# Designing a minibinder for a DUF4920 protein

The target is a DUF4920 domain-containing protein from Flavobacteriaceae.

Target sequence: MKSFNIMLAAFLAVNVMFGQENDSQQSTSVYGESFVPSKVRTAKEMLSEFKNIAPGDSIQTVFSAKTTKVCQAKGCWMTLQLDDENEVLVKFKDYGFFVPTDWDKQEVTVKGKAFIDEISVEEQRHYAEDAGKSASEIAKITTPKRTLRFQASGVLIDE

Starting binder: SARAQRQLERDVDYLKDFLIAALERYKASGGREREPFERSRRKIERRIEELERRARRFKEAGEDAFYERMKRILQRFRRMLDDQ

Computed backbone of the complex, before any changes:
Amino acid sequence: MKSFNIMLAAFLAVNVMFGQENDSQQSTSVYGESFVPSKVRTAKEMLSEFKNIAPGDSIQTVFSAKTTKVCQAKGCWMTLQLDDENEVLVKFKDYGFFVPTDWDKQEVTVKGKAFIDEISVEEQRHYAEDAGKSASEIAKITTPKRTLRFQASGVLIDE
Amino acid sequence: SARAQRQLERDVDYLKDFLIAALERYKASGGREREPFERSRRKIERRIEELERRARRFKEAGEDAFYERMKRILQRFRRMLDDQ
């Protein structure tokens, strides 16, 4: 019995070493759905792609960028820097997962759907009324609001 | 219809923004602004009920998968409020 288990233990130790070395490549944390990144756009490339997305359309893609803000309530959204003047607002598929609130300039890779969210004057005024804004505040809403959006199904971070 | 589904999705997305803003304001106050938060909570809860009623119309129209998805999302919002 003991002799039989000595060979099994040695075999398991070797496998653990190889697994641990492979797992040390795995300083990657996953939020949401796991994915293997391929054809990852840079932040600059992602900004260029937004220029090609018509209102009402979307593209499925993967890109990497640095975080600028994270929702302090529960990590329910974040913003990613595309260039000095442009950010994308990232929300999570079906509101089904959260990210850590302490991501400051953290490089992340996101997979999901990129689109332009345009909120009409009428919609903005409706939402402002629901929020209890005054009539004078609502009257100041005169132009559509355009936001670069990304609905992420998964987020990866290398640590 | 696809247009009607998108409109409900947008209203749900806006409700989430309102909910999160209310939570952030309350947390930033260190819990001192309890009365304004409770007013927002009641408004959000009423809005959740309204959106659930709208979602049920999609089930009645045979769009069961869309209804179940909206129901799950709105239940998540309720849990977020209850955790306060």

Every structure and binding effect here is a computer model's best guess, and none has been measured.

## Mutant 1

Problem: Assess whether tyrosine in place of the binder's Arg10 (helix 1), with arginine in place of Lys43 (helix 2), damages binding.

Solution: It does; predicted binding suffers badly. Arg10 forms salt bridges with the target's Asp117 and Glu123 and a hydrogen bond to its Glu118 backbone, while Lys43 bonds to its Asp130 backbone. The mutant cannot be placed reliably. Removing a positive charge from an acidic patch is the likelier cause, though neither mutation is tested alone.

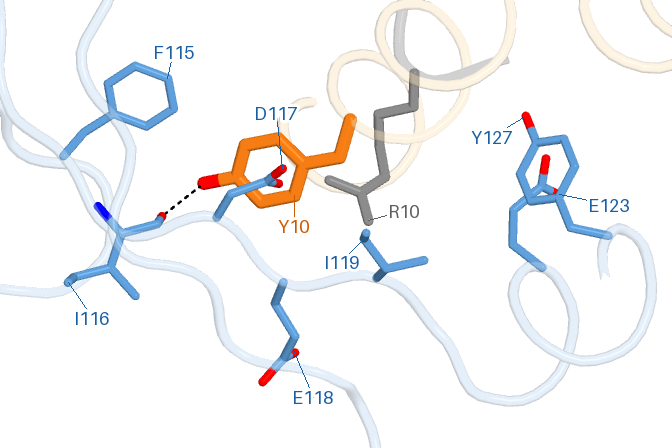
Tyrosine in place of Arg10 near the target's Asp117, Glu118 and Glu123, with the old side chain gray, the new one orange and target residues blue. Throughout, dashed lines are the polar contacts of just the one model drawn; only those that persist from model to model count as bonds in the text.

## Mutant 2

Problem: Does methionine in place of Leu23, in helix 1, make the binder less effective?

Solution: No; it is predicted to be about equally effective. Leucine only grazes the target's Ala73. The longer methionine rests against it, but alanine offers little surface to bury, which may explain the indifference.

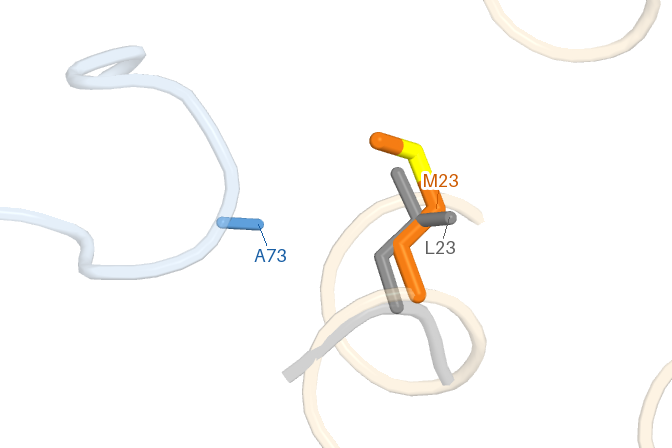
Methionine in place of Leu23, beside the target's Ala73.

## Mutant 3

Problem: Predict the consequence of isoleucine in place of Leu23 and glycine in place of Glu24, both in helix 1.

Solution: Probably much weaker engagement. Position 23 loses its faint touch on the target's Ala73. Glu24 lies against that alanine and hydrogen-bonds to the target's Gln72 backbone, whereas glycine hardly reaches the loop. Glycine also tends to destabilize helices, so it is the stronger suspect of the two.

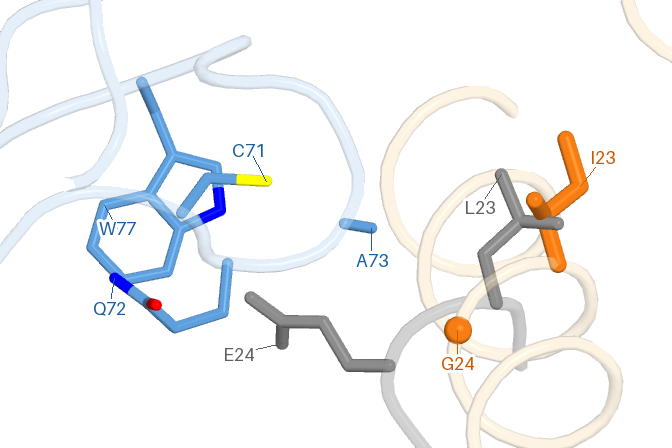
Isoleucine in place of Leu23 and glycine in place of Glu24, near the target's Cys71, Gln72, Ala73 and Trp77.

## Mutant 4

Problem: Assess whether valine in place of Ile20, in helix 1, harms binding.

Solution: It doesn't; predicted binding improves. Valine keeps isoleucine's contact with the target's Cys76, and the binder's Met80 now reaches that cysteine too. Shedding one carbon may let the helices settle more closely around the loop. This mutant becomes the current lead, carrying Val20 forward.

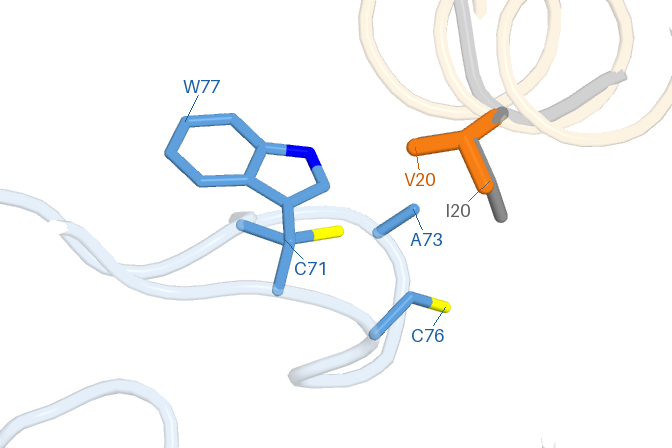
Valine in place of Ile20, near the target's Cys71, Ala73, Cys76 and Trp77.

## Mutant 5

Problem: Does tyrosine in place of Asp13, in helix 1, render the binder less effective?

Solution: Yes, far less effective, according to the prediction. Asp13 makes salt bridges with the target's Lys91 and Arg149 and a hydrogen bond with its Tyr95, despite the like charge of its Asp117 nearby. With tyrosine, the model finds no trustworthy arrangement. A bulky neutral ring presumably cannot satisfy two positive charges.

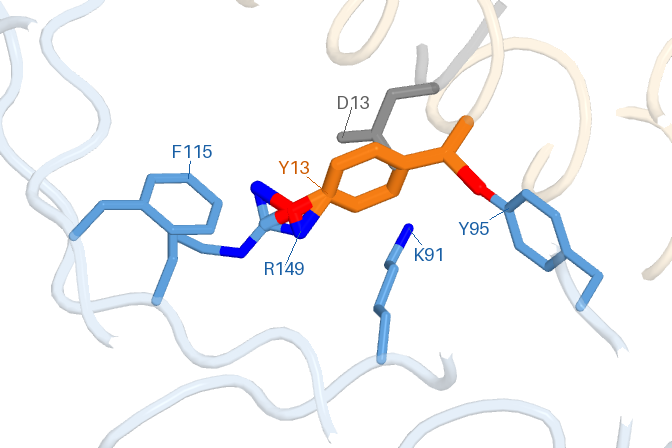
Tyrosine in place of Asp13, near the target's Lys91, Tyr95 and Arg149.

## Mutant 6

Problem: What follows from aspartate in place of Glu24 (helix 1) and asparagine in place of Asp83 (helix 3)?

Solution: Probably weaker engagement. In the current lead, Glu24 touches the target's Cys71 and Ala73 and bonds to its Gln72 backbone; the shorter aspartate only skims this loop. Neutral Asn83 gives up a salt bridge with the target's Lys74. Either loss could contribute.

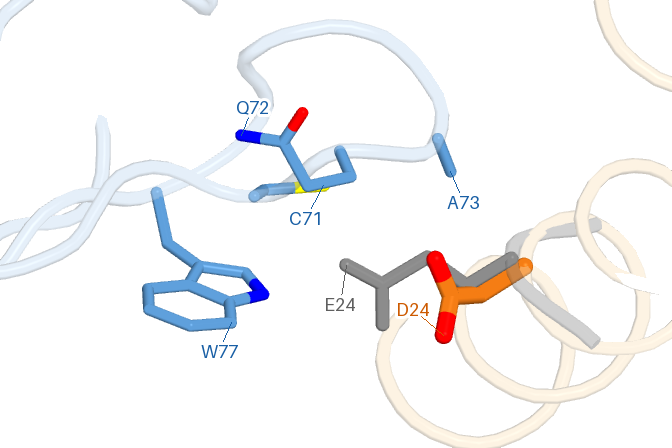
Aspartate in place of Glu24, near the target's Cys71, Gln72 and Ala73.

## Mutant 7

Problem: Assess whether alanine in place of Arg47 (helix 2) and leucine in place of Phe77 (helix 3) damage binding.

Solution: They do; predicted binding falls sharply. Alanine cannot make Arg47's salt bridge with the target's Asp130, and leucine scarcely meets the target's Tyr95, where the phenylalanine ring rests. The binder's Met80 also loses touch with the target's Lys74 and Cys76. Helix 3 may be seated less well, but the two mutations cannot be separated.

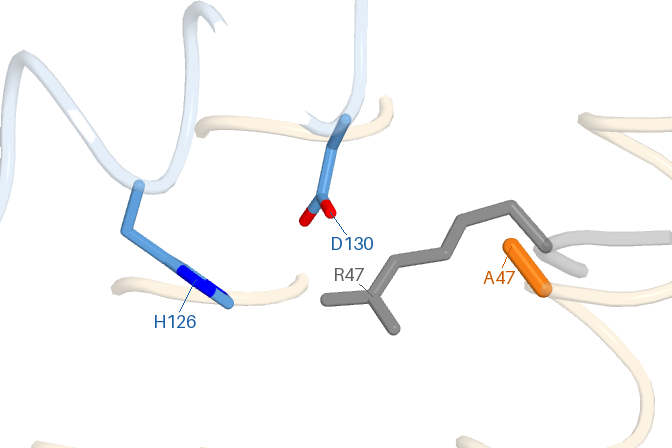
Alanine in place of Arg47, near the target's His126 and Asp130.

## Mutant 8

Problem: Does glutamate in place of Asp13, in helix 1, make the binder less effective?

Solution: No; the prediction is about level. Glutamate keeps the salt bridges with the target's Lys91 and Arg149 but drops the hydrogen bond to its Tyr95. The binder's Lys43 gains a bond to the target's Asp130 backbone. Set beside the tyrosine result, this suggests that negative charge matters more here than exact length.

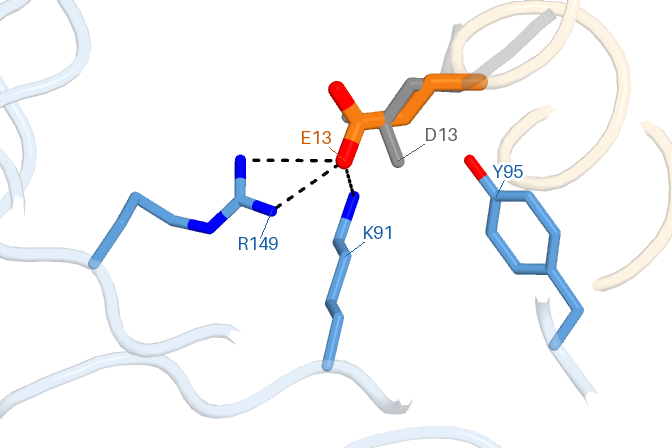
Glutamate in place of Asp13, near the target's Lys91, Tyr95 and Arg149.

## Mutant 9

Problem: Predict the consequence of tyrosine in place of Lys16 (helix 1) and isoleucine in place of Met80 (helix 3).

Solution: Probably stronger engagement. Like lysine, Tyr16 lies against the target's Cys76 and Tyr95, and it adds a hydrogen bond to the Cys76 backbone. Ile80 trades methionine's contacts with the target's Lys74 and Cys76 for one with its Phe98. Both plausibly suit this largely nonpolar patch, and the credit belongs to the pair. Both carry forward with Val20 as the current lead.

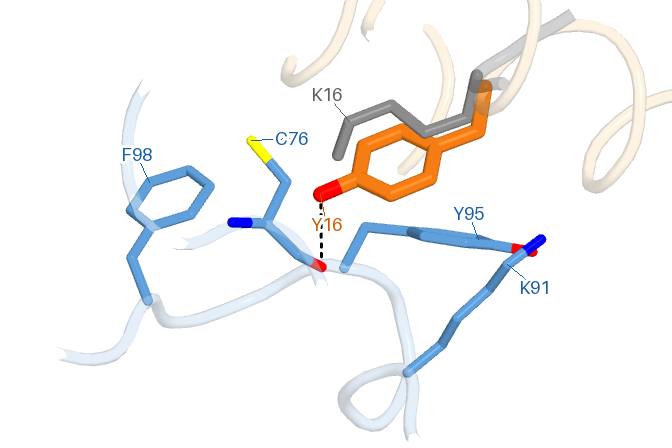
Tyrosine in place of Lys16, near the target's Cys76, Tyr95 and Phe98.

## Mutant 10

Problem: Assess whether methionine in place of Leu23, in helix 1, harms binding in this new setting.

Solution: It doesn't; predicted binding is stable. Methionine again firms up the contact with the target's Ala73. The binder's Glu24 and Lys27 gain hydrogen bonds to the target's Trp77 and Gln72 backbone, respectively, while Asp13 fits less closely against the target's Lys91. The added contacts bring no clear benefit.

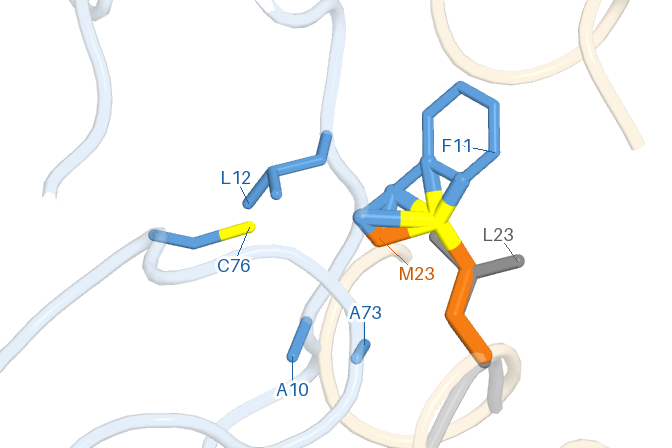
Methionine in place of Leu23, with target residues including Ala73 and Cys76.

## Mutant 11

Problem: Do arginine in place of Glu24 (helix 1) and tyrosine in place of Phe77 (helix 3) render the binder less effective?

Solution: Yes, much less effective in the model. Arg24 still touches the target's Cys71 and Ala73 but lacks the bond to its Gln72 backbone. Tyr77 still meets the target's Tyr95, and the binder's Leu23 moves against the target's Ala73. These small shifts do not explain so large a drop; the reversed charge or a poorly accommodated hydroxyl might.

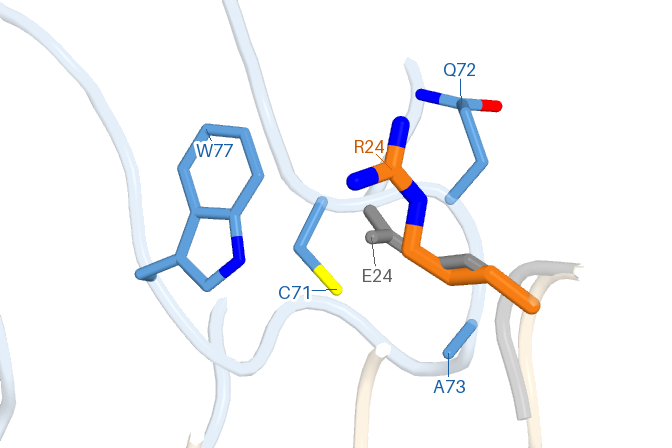
Arginine in place of Glu24, near the target's Cys71, Gln72 and Ala73.

## Mutant 12

Problem: What should we expect from histidine in place of Tyr16 (helix 1) and glutamate in place of Asp83 (helix 3)?

Solution: Probably no real change in engagement. Histidine stays against the target's Tyr95 but loses both interactions with its Cys76. The longer Glu83 forms a salt bridge with the target's Lys74, which Asp83 only brushes in the current lead. The binder's Leu23 and Ile80 also gain contact with the target's Ala73 and Lys74, respectively, so gains may offset losses.

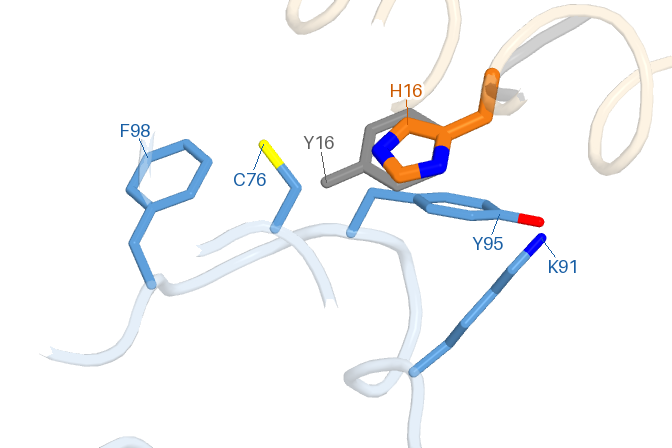
Histidine in place of Tyr16, near the target's Cys76, Tyr95 and Phe98.

## Mutant 13

Problem: Assess whether leucine in place of Lys27, in helix 1, damages binding.

Solution: It doesn't; predicted binding holds steady. Leucine keeps the contact with the target's Ala73 but cannot make lysine's hydrogen bond to that backbone. The binder's Leu23 now leans on the target's Ala73 and Lys74. The hydrogen bond appears dispensable, perhaps because nonpolar contact replaces it.

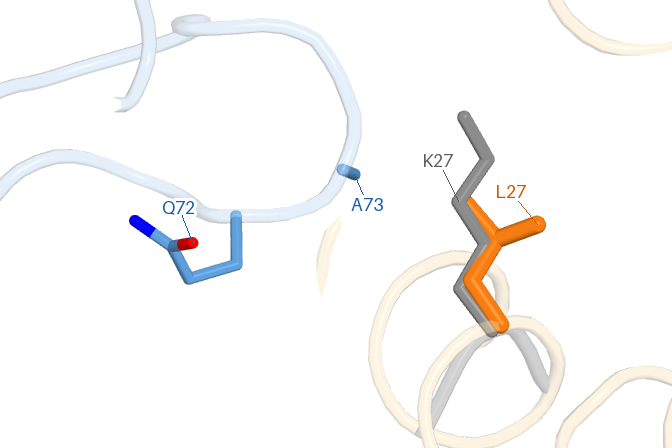
Leucine in place of Lys27, beside the target's Gln72 and Ala73.

## Mutant 14

Problem: Do asparagine in place of Tyr16 (helix 1) and leucine in place of Arg47 (helix 2) make the binder less effective?

Solution: No; it is expected to do about as well. Asn16 keeps the target's Tyr95 but loses its Cys76. Leu47 touches the target's Asp130 without a salt bridge, and the binder's Ile80 shifts from the target's Phe98 to its Lys74. Apparently neither the ring at 16 nor the charge at 47 is essential, which turns suspicion in mutant 7 toward Leu77 without settling the matter.

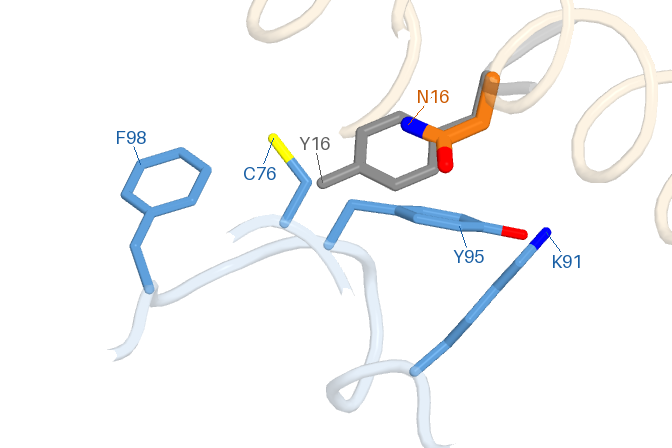
Asparagine in place of Tyr16, near the target's Cys76, Tyr95 and Phe98.

## Mutant 15

Problem: Predict the consequence of histidine in place of Phe18, in helix 1.

Solution: Engagement probably stays much the same. Either ring rests on Ala131 in the target's helix, so this small contact seems to accept a more polar partner. The binder's Glu24 gains a hydrogen bond to the target's Trp77, while Lys27 loses its bond to the target's Ala73 backbone.

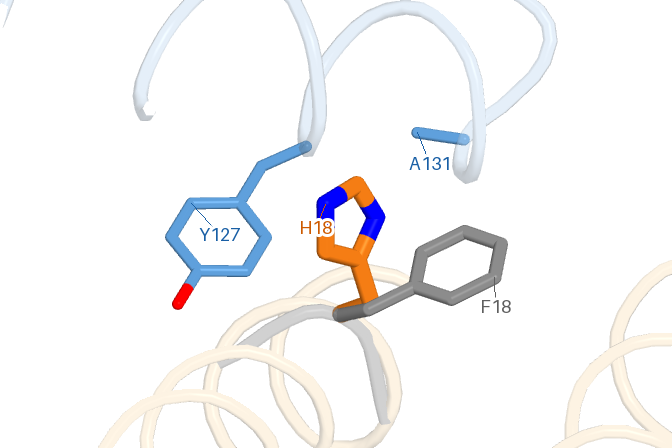
Histidine in place of Phe18, near the target's Tyr127 and Ala131.

## Mutant 16

Problem: Assess whether tryptophan in place of Glu24 (helix 1) and glutamine in place of Arg76 (helix 3) harm binding.

Solution: They don't; predicted binding is about unchanged. Trp24 gives up the hydrogen bond and the contact with the target's Cys71, but covers its Gln72 and Ala73. Gln76 bonds to the target's Tyr95 backbone, replacing arginine's bond to the Asp94 backbone and contact with Gly96. Position 24 evidently need not be acidic, perhaps because a broad ring can compensate.

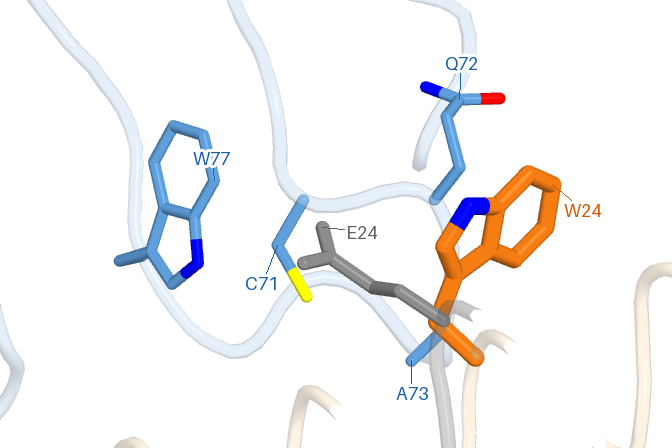
Tryptophan in place of Glu24, near the target's Cys71, Gln72 and Ala73.

## What the target wants

The best design is mutant 9, with valine in place of Ile20, tyrosine in place of Lys16 and isoleucine in place of Met80. It is predicted to bind far better than the starting design, with a confidently modelled interface.

Final binder: SARAQRQLERDVDYLYDFLVAALERYKASGGREREPFERSRRKIERRIEELERRARRFKEAGEDAFYERMKRILQRFRRILDDQ

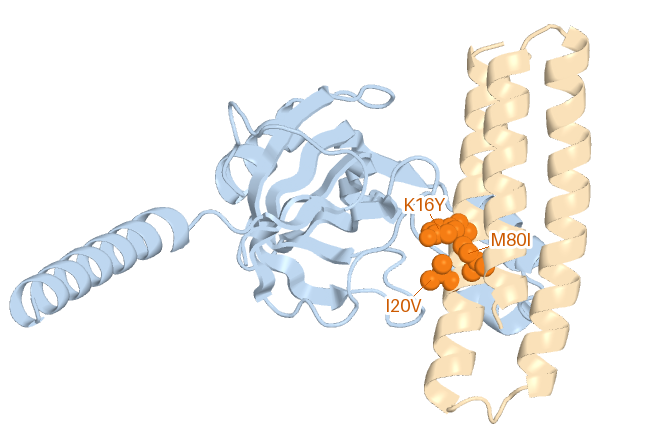
The final complex, with the target pale blue, the binder pale orange and side chains that differ from the start as orange spheres.

The predictions favor matched charges along helix 1. The clearest case is an acid at binder position 13, facing the target's Lys91 and Arg149. Arg10, facing the target's Asp117 and Glu123, also looks worth keeping, though it changes only as part of a pair.

Against the target's Cys76, Tyr95 and Phe98, they favor a compact valine at 20 and the combination of Tyr16 and Ile80, although smaller polar residues at 16 are tolerated in the pairs tried. Phenylalanine is the safest choice at 77. Position 24 does best with glutamate, or with tryptophan alongside Gln76, while 18, 23, 27 and 47 allow some latitude.

The binder's Asp11 and Tyr14 meet the target's Tyr127, Asp17 pairs with its Lys91, and Arg69 and Ile73 meet its Asp94. These contacts persist in the final model but are untested.

The predictions argue against tyrosine at 13. With less certainty, since each comes with a second mutation, they also argue against tyrosine at 10, glycine, aspartate or arginine at 24, and leucine or tyrosine at 77.